The target is a cysteine-rich secretory protein family protein from Chloroflexota.

Target sequence: MPAAVSQPREFVSVEDRAVELLAAMNAARAQAGLEPLTWDSDLAAVALARAGDLIEHDYFDHYGPDGRSAFSELAARGIRYGLAGENLARNNYAEAKTVQAAFQGLMGSPGHRANILEPRFSRVGVAAVRAGRVWLYVTIFTD

Starting minibinder sequence: MSKEEDKKYLKEAKEEFKKFREEALPKLSEEKRKEFLKDVEELEKEGLTSFEEYARRANKIMYKISKDEPELFDLRKAAYPPFRR

Here is the predicted structure of the unmutated complex.
């Protein structure tokens, strides 16, 4: 008889999908006459921690059940900023289509598009994770 | 967030949730449809005027009915406008 105990939720980080999403965002920024966002490994670590928290605690929001957020994570890591933002996307498309679907959904959403096209942002970190049949993208922006 | 930005984002959140509702209703079982419509009615009756409050509530409703049915729904994504520190 299998154990009735809840297992920790598992996910796999897929860096290629994160890099693809960044490339798509930077292409959109170029079309808008903006400088590209520069990958920042500390922001990527925040993004990955956020993705893990979303999966572990089964929620899809900028604030977790205990009030944790990208902003509390930035503060805990001593990351300074004048402006910060977070975009979340979740879909179940096949791997070949999931980034395009996430990007198009984000650009079709005015608040998410505003983050992608914010002239004050210069640094970015992206986590792309797969949990079961679901793709989850967390993007952290700062100046 | 300025009052003008809040009003803009609230309007956009309501439009996005309306599109989700239109997509979701034909895909739901009768039991889930009744639950979903009850949740929507409760949200609409509150007459929320804050983007963050509305978006949080709408996101909970959308996640609740779609988290176990990924083949049926293209899930969104909470938007978070730039936050100044």
């Amino acid at each position: 008889m299998p154990a009735a105990v809840s297992q920790p939720r598992e996910f796999v980080s897929v860096e290629d999908r994160a890099v693809e999403l960044l490339a798509a965002m930077n292409a959109a920024r170029a079309q808008a006459g903006l400088e590209p966002l520069t990958w920042d490994s500390d922001l990527a670590a925040v993004a990955l921690a956020r993705a893990g928290d979303l999966i572990e605690h089964d929620y899809f929001d900028h604030y977790g059940p205990d009030g944790r957020s990208a902003f509390s994570e930035l503060a805990a890591r001593g990351i300074r900023y004048g402006l910060a933002g977070e975009n979340l996307a979740r879909n179940n498309y096949a791997e070949a289509k999931t980034v395009q679907a996430a990007f198009q959904g984000l650009m079709g959403s005015p608040g998410h598009r505003a983050n992608i096209l914010e002239p004050r942002f210069s640094r970015v970190g992206v986590a792309a994770v797969r949990a079961g049949r679901v793709w989850l993208y967390v993007t952290i922006f700062t100046d | 967030m300025s009052k003008e930005e809040d009003k803009k984002y609230l309007k956009e959140a309501k439009e996005e949730f309306k599109k989700f509702r239109e997509e979701a209703l034909p895909k739901l079982s009768e039991e889930k449809r009744k639950e979903f419509l009850k949740d929507v009615e409760e949200l609409e009756k509150e007459g929320l005027t804050s983007f963050e409050e509305y978006a949080r509530r709408a996101n909970k409703i959308m996640y609740k009915i779609s988290k176990d049915e990924p083949e049926l729904f293209d899930l969104r994504k909470a938007a978070y406008p730039p936050f100044r520190r």

All structures and binding effects described here are computed, and none has been measured.

Problem. What does the substitution K77A, in the binder's C-terminal loop, do to the starting design?

Solution. The mutant is more likely to bind, by the model, and becomes the incumbent, the design on which further substitutions are made. Alanine keeps lysine's contacts with target F60 and L88, and its backbone takes over a hydrogen bond to target H112 from binder A78. A methyl group may suit this hydrophobic spot better than a long, charged chain.

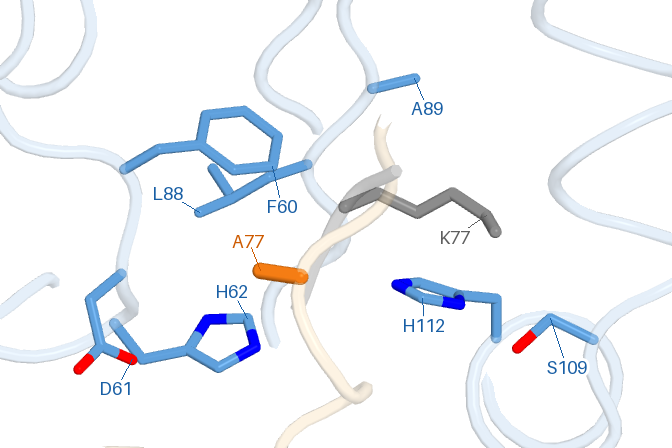
K77A, with the old side chain in gray, the new one in orange and target residues, including F60, L88 and H112, in blue. Dashes in these pictures mark polar contacts in a single prediction; the text follows the consensus of the predictions, so the two can differ.

Problem. How does N59Q, in the binder's third helix, compare with the incumbent?

Solution. The modelled interaction gets weaker, so asparagine stays. It forms a hydrogen bond to target D61, whereas glutamine rests against target F60 instead. The extra methylene probably carries the amide out of position.

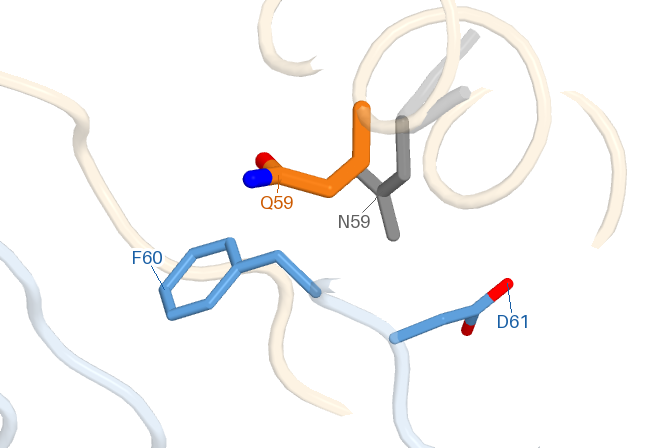
Binder substitution N59Q beside target F60 and D61.

Problem. What follows when E52Q removes a negative charge from the same helix?

Solution. By the model, binding is less likely, and the mutant is dropped. Neither side chain touches the target consistently, and binder A78 and A79 even gain backbone hydrogen bonds to target H112 and H62, respectively. The contacts do not explain this result.

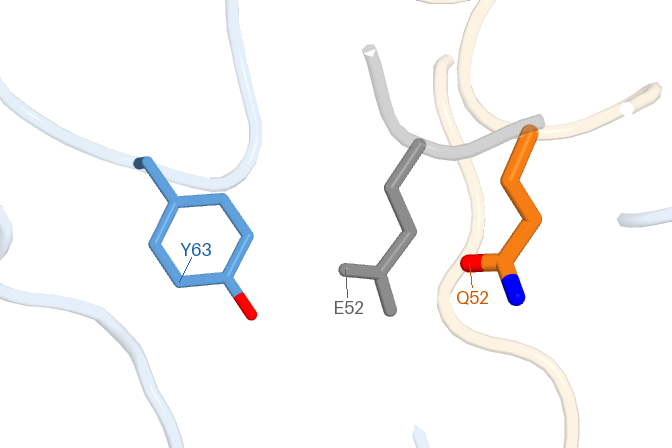
Binder substitution E52Q, shown with target Y63.

Problem. How does the binder's loop respond to R76Y?

Solution. This mutant is less likely to bind, by the model, and is set aside. Arginine lies against target A89, G105, L106 and H112 and donates a hydrogen bond to the G105 backbone. Tyrosine engages target F60 and R90 instead. Nearby contacts rearrange, and binder E71 loses its salt bridge to target R133. A rigid ring seems unable to follow arginine's path.

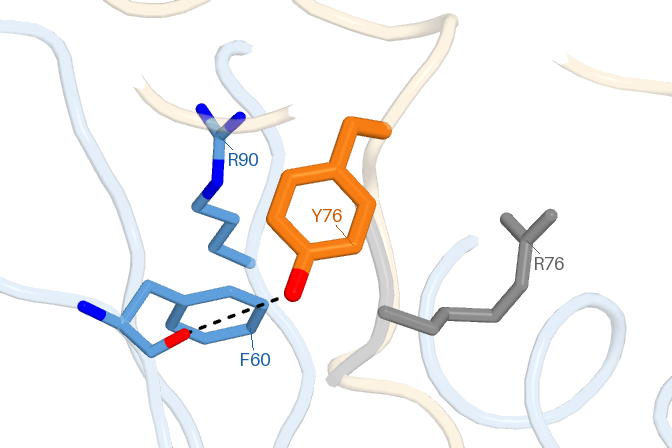
R76Y near target F60 and R90, with the old binder laid onto the new pose.

Problem. What is the effect of Y63E in the binder's third helix?

Solution. The modelled interaction gets much weaker, and the incumbent stands. Tyrosine spreads across target D58, Y59, F60 and R90 and hydrogen-bonds to D58. Glutamate exchanges all this for a salt bridge with R90, which apparently cannot make up for the broad aromatic surface.

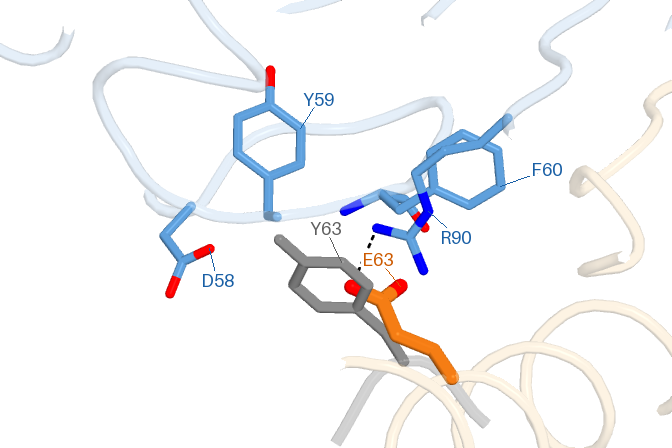
Binder substitution Y63E among target D58, Y59, F60 and R90.

Problem. How does the double loop mutant A77I/F83R fare?

Solution. It is less likely to bind, by the model, and neither substitution is kept. Binder I77 only grazes target F60 and R90, losing alanine's contact with target L88 and backbone bond to H112. Binder R83 still meets target F71 but no longer Y81. Crowding by the branched isoleucine or loss of the phenyl ring could be responsible; the pair cannot be separated here.

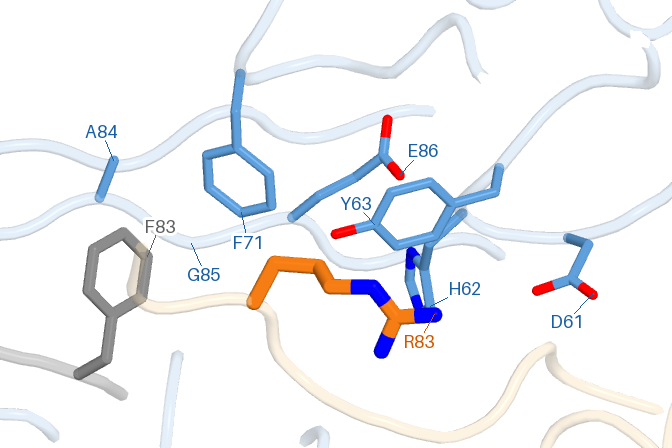
F83R with target residues including H62, Y63 and F71, the old binder superimposed on the new pose.

Problem. What happens when E16D shortens a side chain in the binder's first helix?

Solution. The modelled interaction weakens, so glutamate remains. It touches target S109 and hydrogen-bonds to it, while aspartate merely brushes target S109, P110 and G111. Since the charge is unchanged, reach is the likely issue.

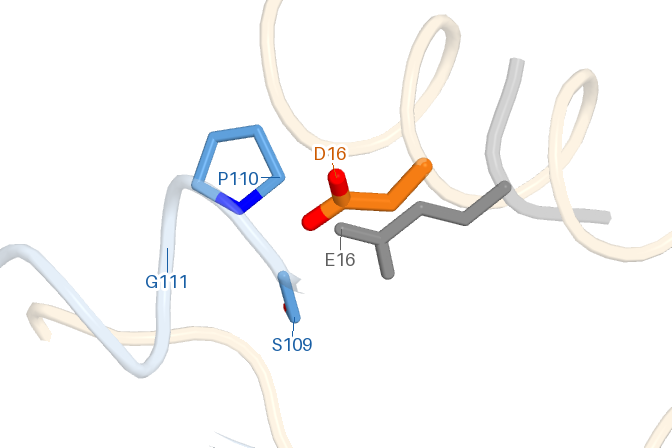
E16D beside target S109, P110 and G111.

Problem. What comes of removing a ring from the binder's loop with F73G?

Solution. The modelled interaction gets stronger, and the incumbent now carries F73G/K77A. Phenylalanine has no lasting target contact, and glycine only skims target R90, N91 and N92. Binder P70 stops packing against target N92, and binder E71 loses its salt bridge to target R133, so the contacts offer no clear explanation. Glycine's flexibility may help the loop settle.

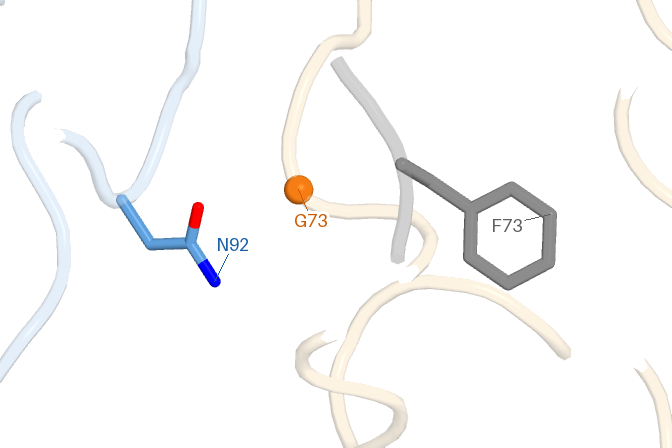
F73G near target N92.

Problem. On this background, what does the loop substitution R76F do?

Solution. Binding becomes far less likely, by the model, and arginine is retained. Phenylalanine makes only glancing contact with target F60 and H112, giving up arginine's packing and its bond to the target G105 backbone. Farther along, binder F83 and R85 lose their backbone bonds to target A84 and G82. As with tyrosine, a ring appears a poor replacement for a long, flexible hydrogen-bond donor.

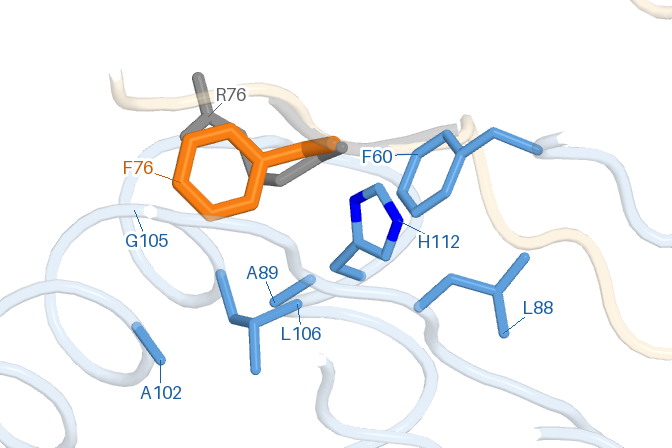
R76F with target residues including F60, A89, G105, L106 and H112.

Problem. How does L75I/A78F, also in the loop, compare with the incumbent?

Solution. The modelled interaction gets much stronger, and both substitutions join the incumbent. Their own partners are unchanged: binder I75 rests on target F60 and R90 and pairs with the R90 backbone, while binder F78 keeps a backbone bond to target H62. New contacts appear elsewhere, from binder E16 to target P110, binder S66 to target R90 and binder D74 to target N91. The pair may seat the binder better, but neither substitution can be credited alone.

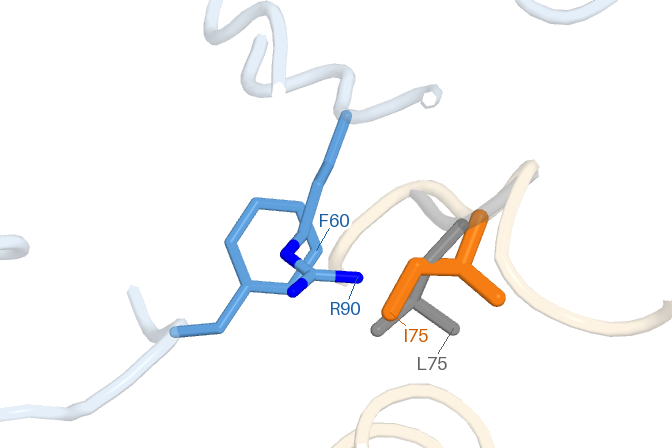
L75I against target F60 and R90.

Problem. What results from Y63F/Y80H, which replaces tyrosines in the binder's third helix and loop?

Solution. The modelled interaction is essentially unchanged, and the incumbent stays. Binder F63 keeps tyrosine's packing but lacks its hydrogen bond to target D58. Binder H80 stays against target H62 and trades packing on target Y63 for a hydrogen bond to it. The ring may matter more than the hydroxyl at binder position 63, although the two substitutions could also offset each other.

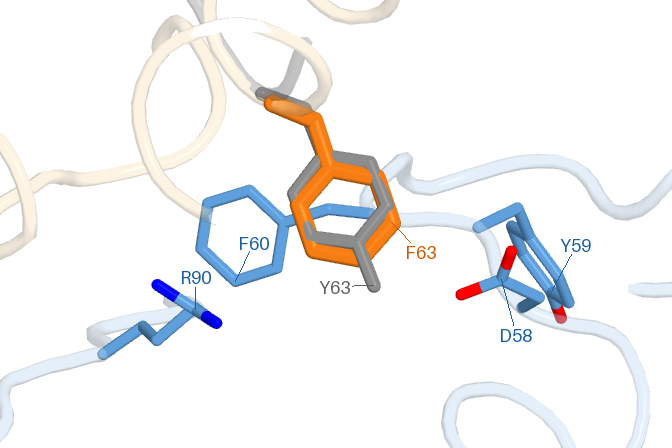
Binder substitution Y63F among target D58, Y59, F60 and R90.

Problem. What does the charge reversal K67E do in the third helix?

Solution. By the model, the mutant is much less likely to bind, and it is discarded. Lysine forms a salt bridge with target D58, whereas glutamate puts a negative charge beside that same carboxylate. Turning attraction into repulsion is the probable cause.

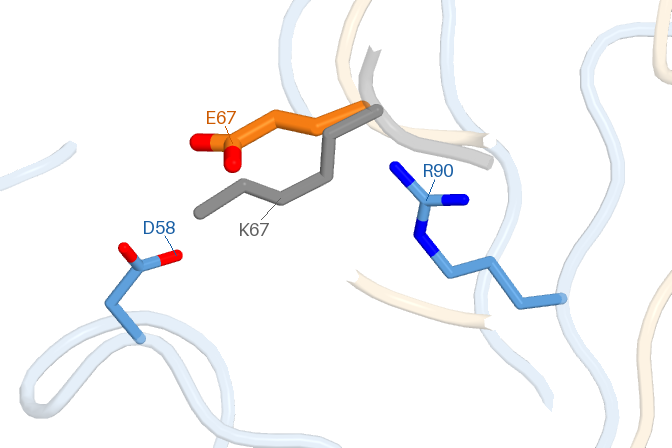
K67E with target D58 and R90.

Problem. How does F78E in the binder's loop turn out?

Solution. A much weaker modelled interaction results, so phenylalanine stays. Both residues make the backbone bond to target H62, and the direct contact therefore explains little. Elsewhere, binder E16 and N59 lose packing against target S109 and D61, and binder S66 loses its bond to target R90. A charge at this previously nonpolar position may disturb how the binder sits.

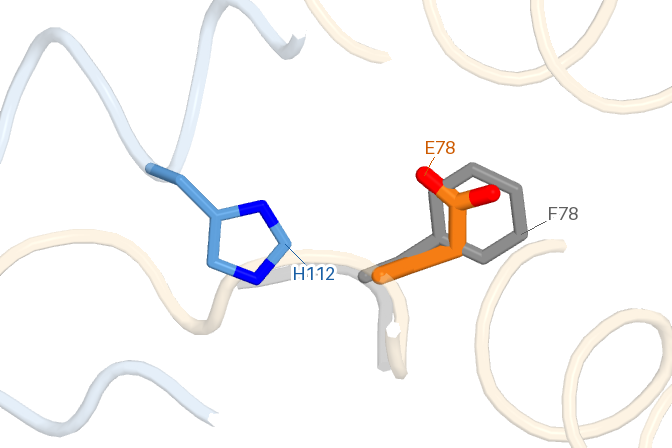
F78E near target H112.

Problem. What changes when N59H brings an imidazole into the third helix?

Solution. The design is far less likely to bind, by the model, and histidine is not adopted. Like asparagine, it touches target D61 and hydrogen-bonds to it. However, binder E12 and E16 lose their packing against target P110, and binder A77 loses its backbone bond to target H62. Taken with N59Q, this suggests that a larger side chain fits poorly even when the local bond survives.

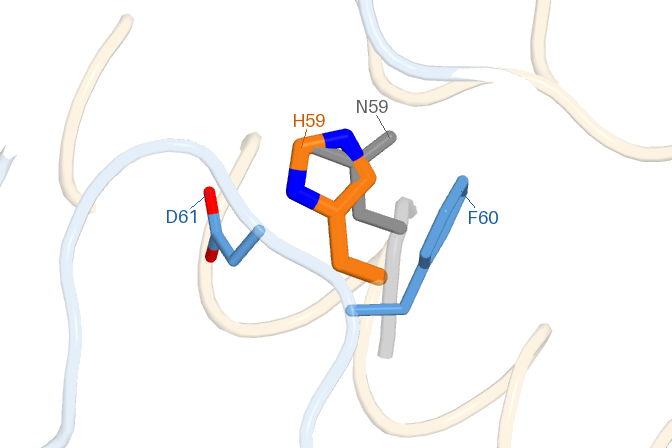
N59H beside target F60 and D61.

Problem. How does S66D, in the same helix, affect the design?

Solution. The modelled interaction gets weaker, and serine is kept. Its hydrogen bond to target R90 becomes a salt bridge, which looks attractive in isolation. Yet binder E16, D74 and A77 lose contacts with target P110, Y93 and H62, respectively. Those losses may outweigh the new charge pair.

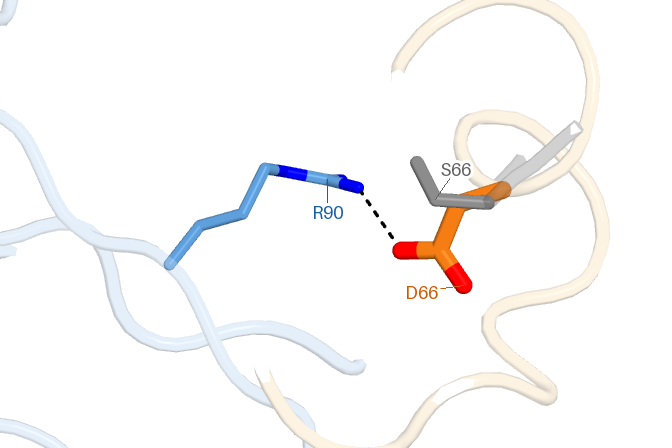
S66D next to target R90.

Problem. What is the outcome of A79K in the loop?

Solution. It leaves the design much less likely to bind, by the model, and is rejected. Lysine keeps alanine's contacts with target G111 and H112 and extends to N115, but binder E16, S66 and D74 lose contacts with target P110, R90 and Y93, respectively. Making room for the long, charged chain plausibly shifts the rest of the interface.

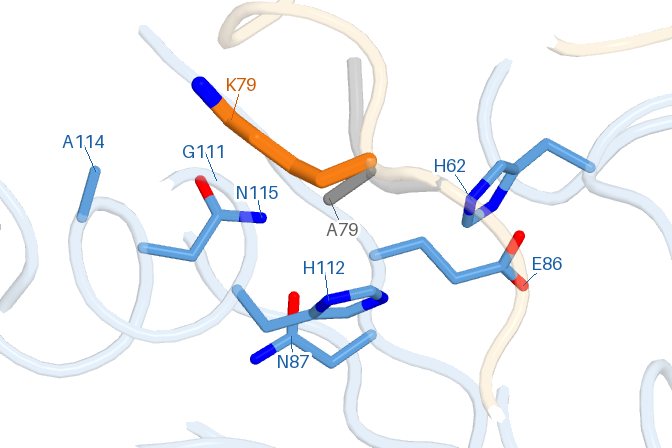
A79K with target residues including G111, H112 and N115.

Problem. What does E16D in the first helix do now that the incumbent also carries F73G/L75I/A78F?

Solution. This time the modelled interaction gets much weaker, and glutamate again remains. Aspartate loses the hydrogen bond to target S109 and scarcely reaches either S109 or P110. In this incumbent, glutamate also lies against P110, which may be why shortening it costs more than before.

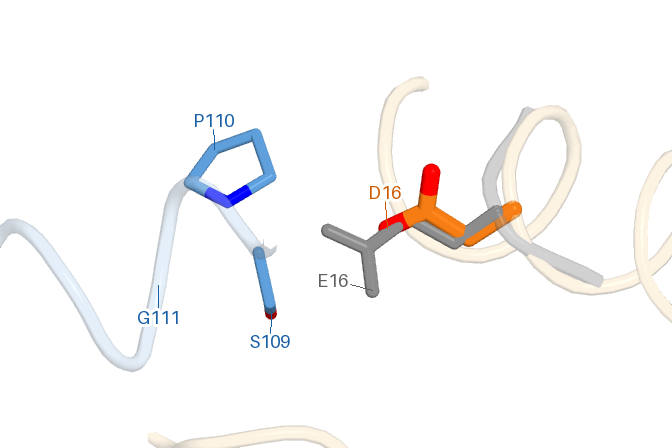
E16D in the later background, with target S109, P110 and G111.

Problem. How does A77Q in the binder's loop compare with the incumbent?

Solution. Binding is far less likely, by the model, so alanine stays. It nestles against target F60 and L88 while its backbone hydrogen-bonds to target H62, H112 and L88. Glutamine holds no stable contact with the target at all. Since alanine also outperforms lysine and the isoleucine-containing double mutant, a small side chain probably lets this backbone approach most closely.

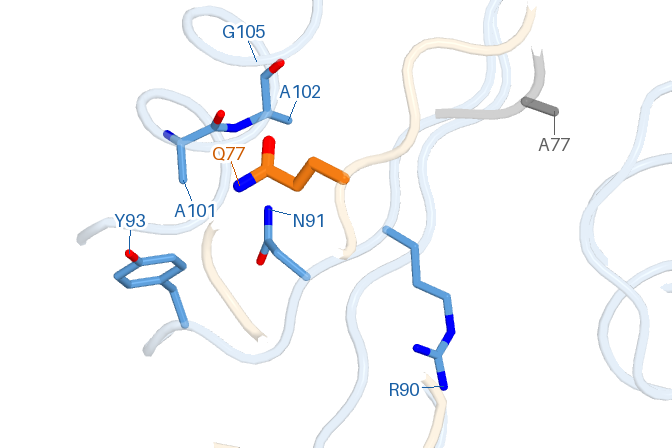
A77Q with target residues including R90, N91 and Y93, the old binder overlaid on the new pose.

The best design overall carries F73G/L75I/K77A/A78F. By the model, it is far more likely to bind than the starting design, and its interface is predicted with confidence.

Final sequence: MSKEEDKKYLKEAKEEFKKFREEALPKLSEEKRKEFLKDVEELEKEGLTSFEEYARRANKIMYKISKDEPELGDIRAFAYPPFRR

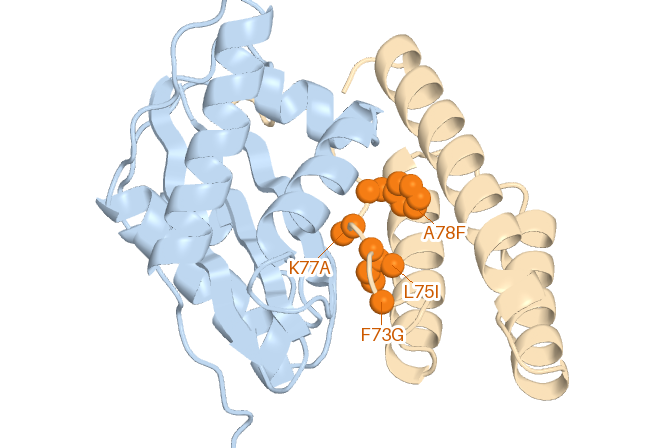
The whole final complex, with the target in pale blue, the binder in pale orange and the side chains that differ from the start as orange spheres.

Against this target, the predictions favor a binder whose loop, from position 75 to 85, lies close enough to make backbone hydrogen bonds with target H62, G82, A84, L88, R90 and H112. Within that loop they prefer alanine at 77 and 79, and arginine at 76 to reach the target G105 backbone. Glycine does better than phenylalanine at binder position 73, and I75 and F78 are favored as a pair. Binder F83 covers target F71 and Y81, though its contribution is never tested alone.

On the binder's helices, the predictions favor an aromatic ring at 63 over target Y59 and F60, a positive charge at 67 opposite target D58, a compact asparagine at 59 for target D61, serine at 66 for target R90, and glutamate's full reach at 16 for target S109 and P110. Glutamate is also preferred to glutamine at 52, for no evident reason.

The predictions disfavor acidic side chains at binder positions 63, 66, 67 and 78, aromatic rings at 76, a shorter chain at 16, and larger residues at 59, 77 and 79. A new salt bridge or added local contact can accompany weaker predicted binding, so each should be weighed against what the rest of the interface loses.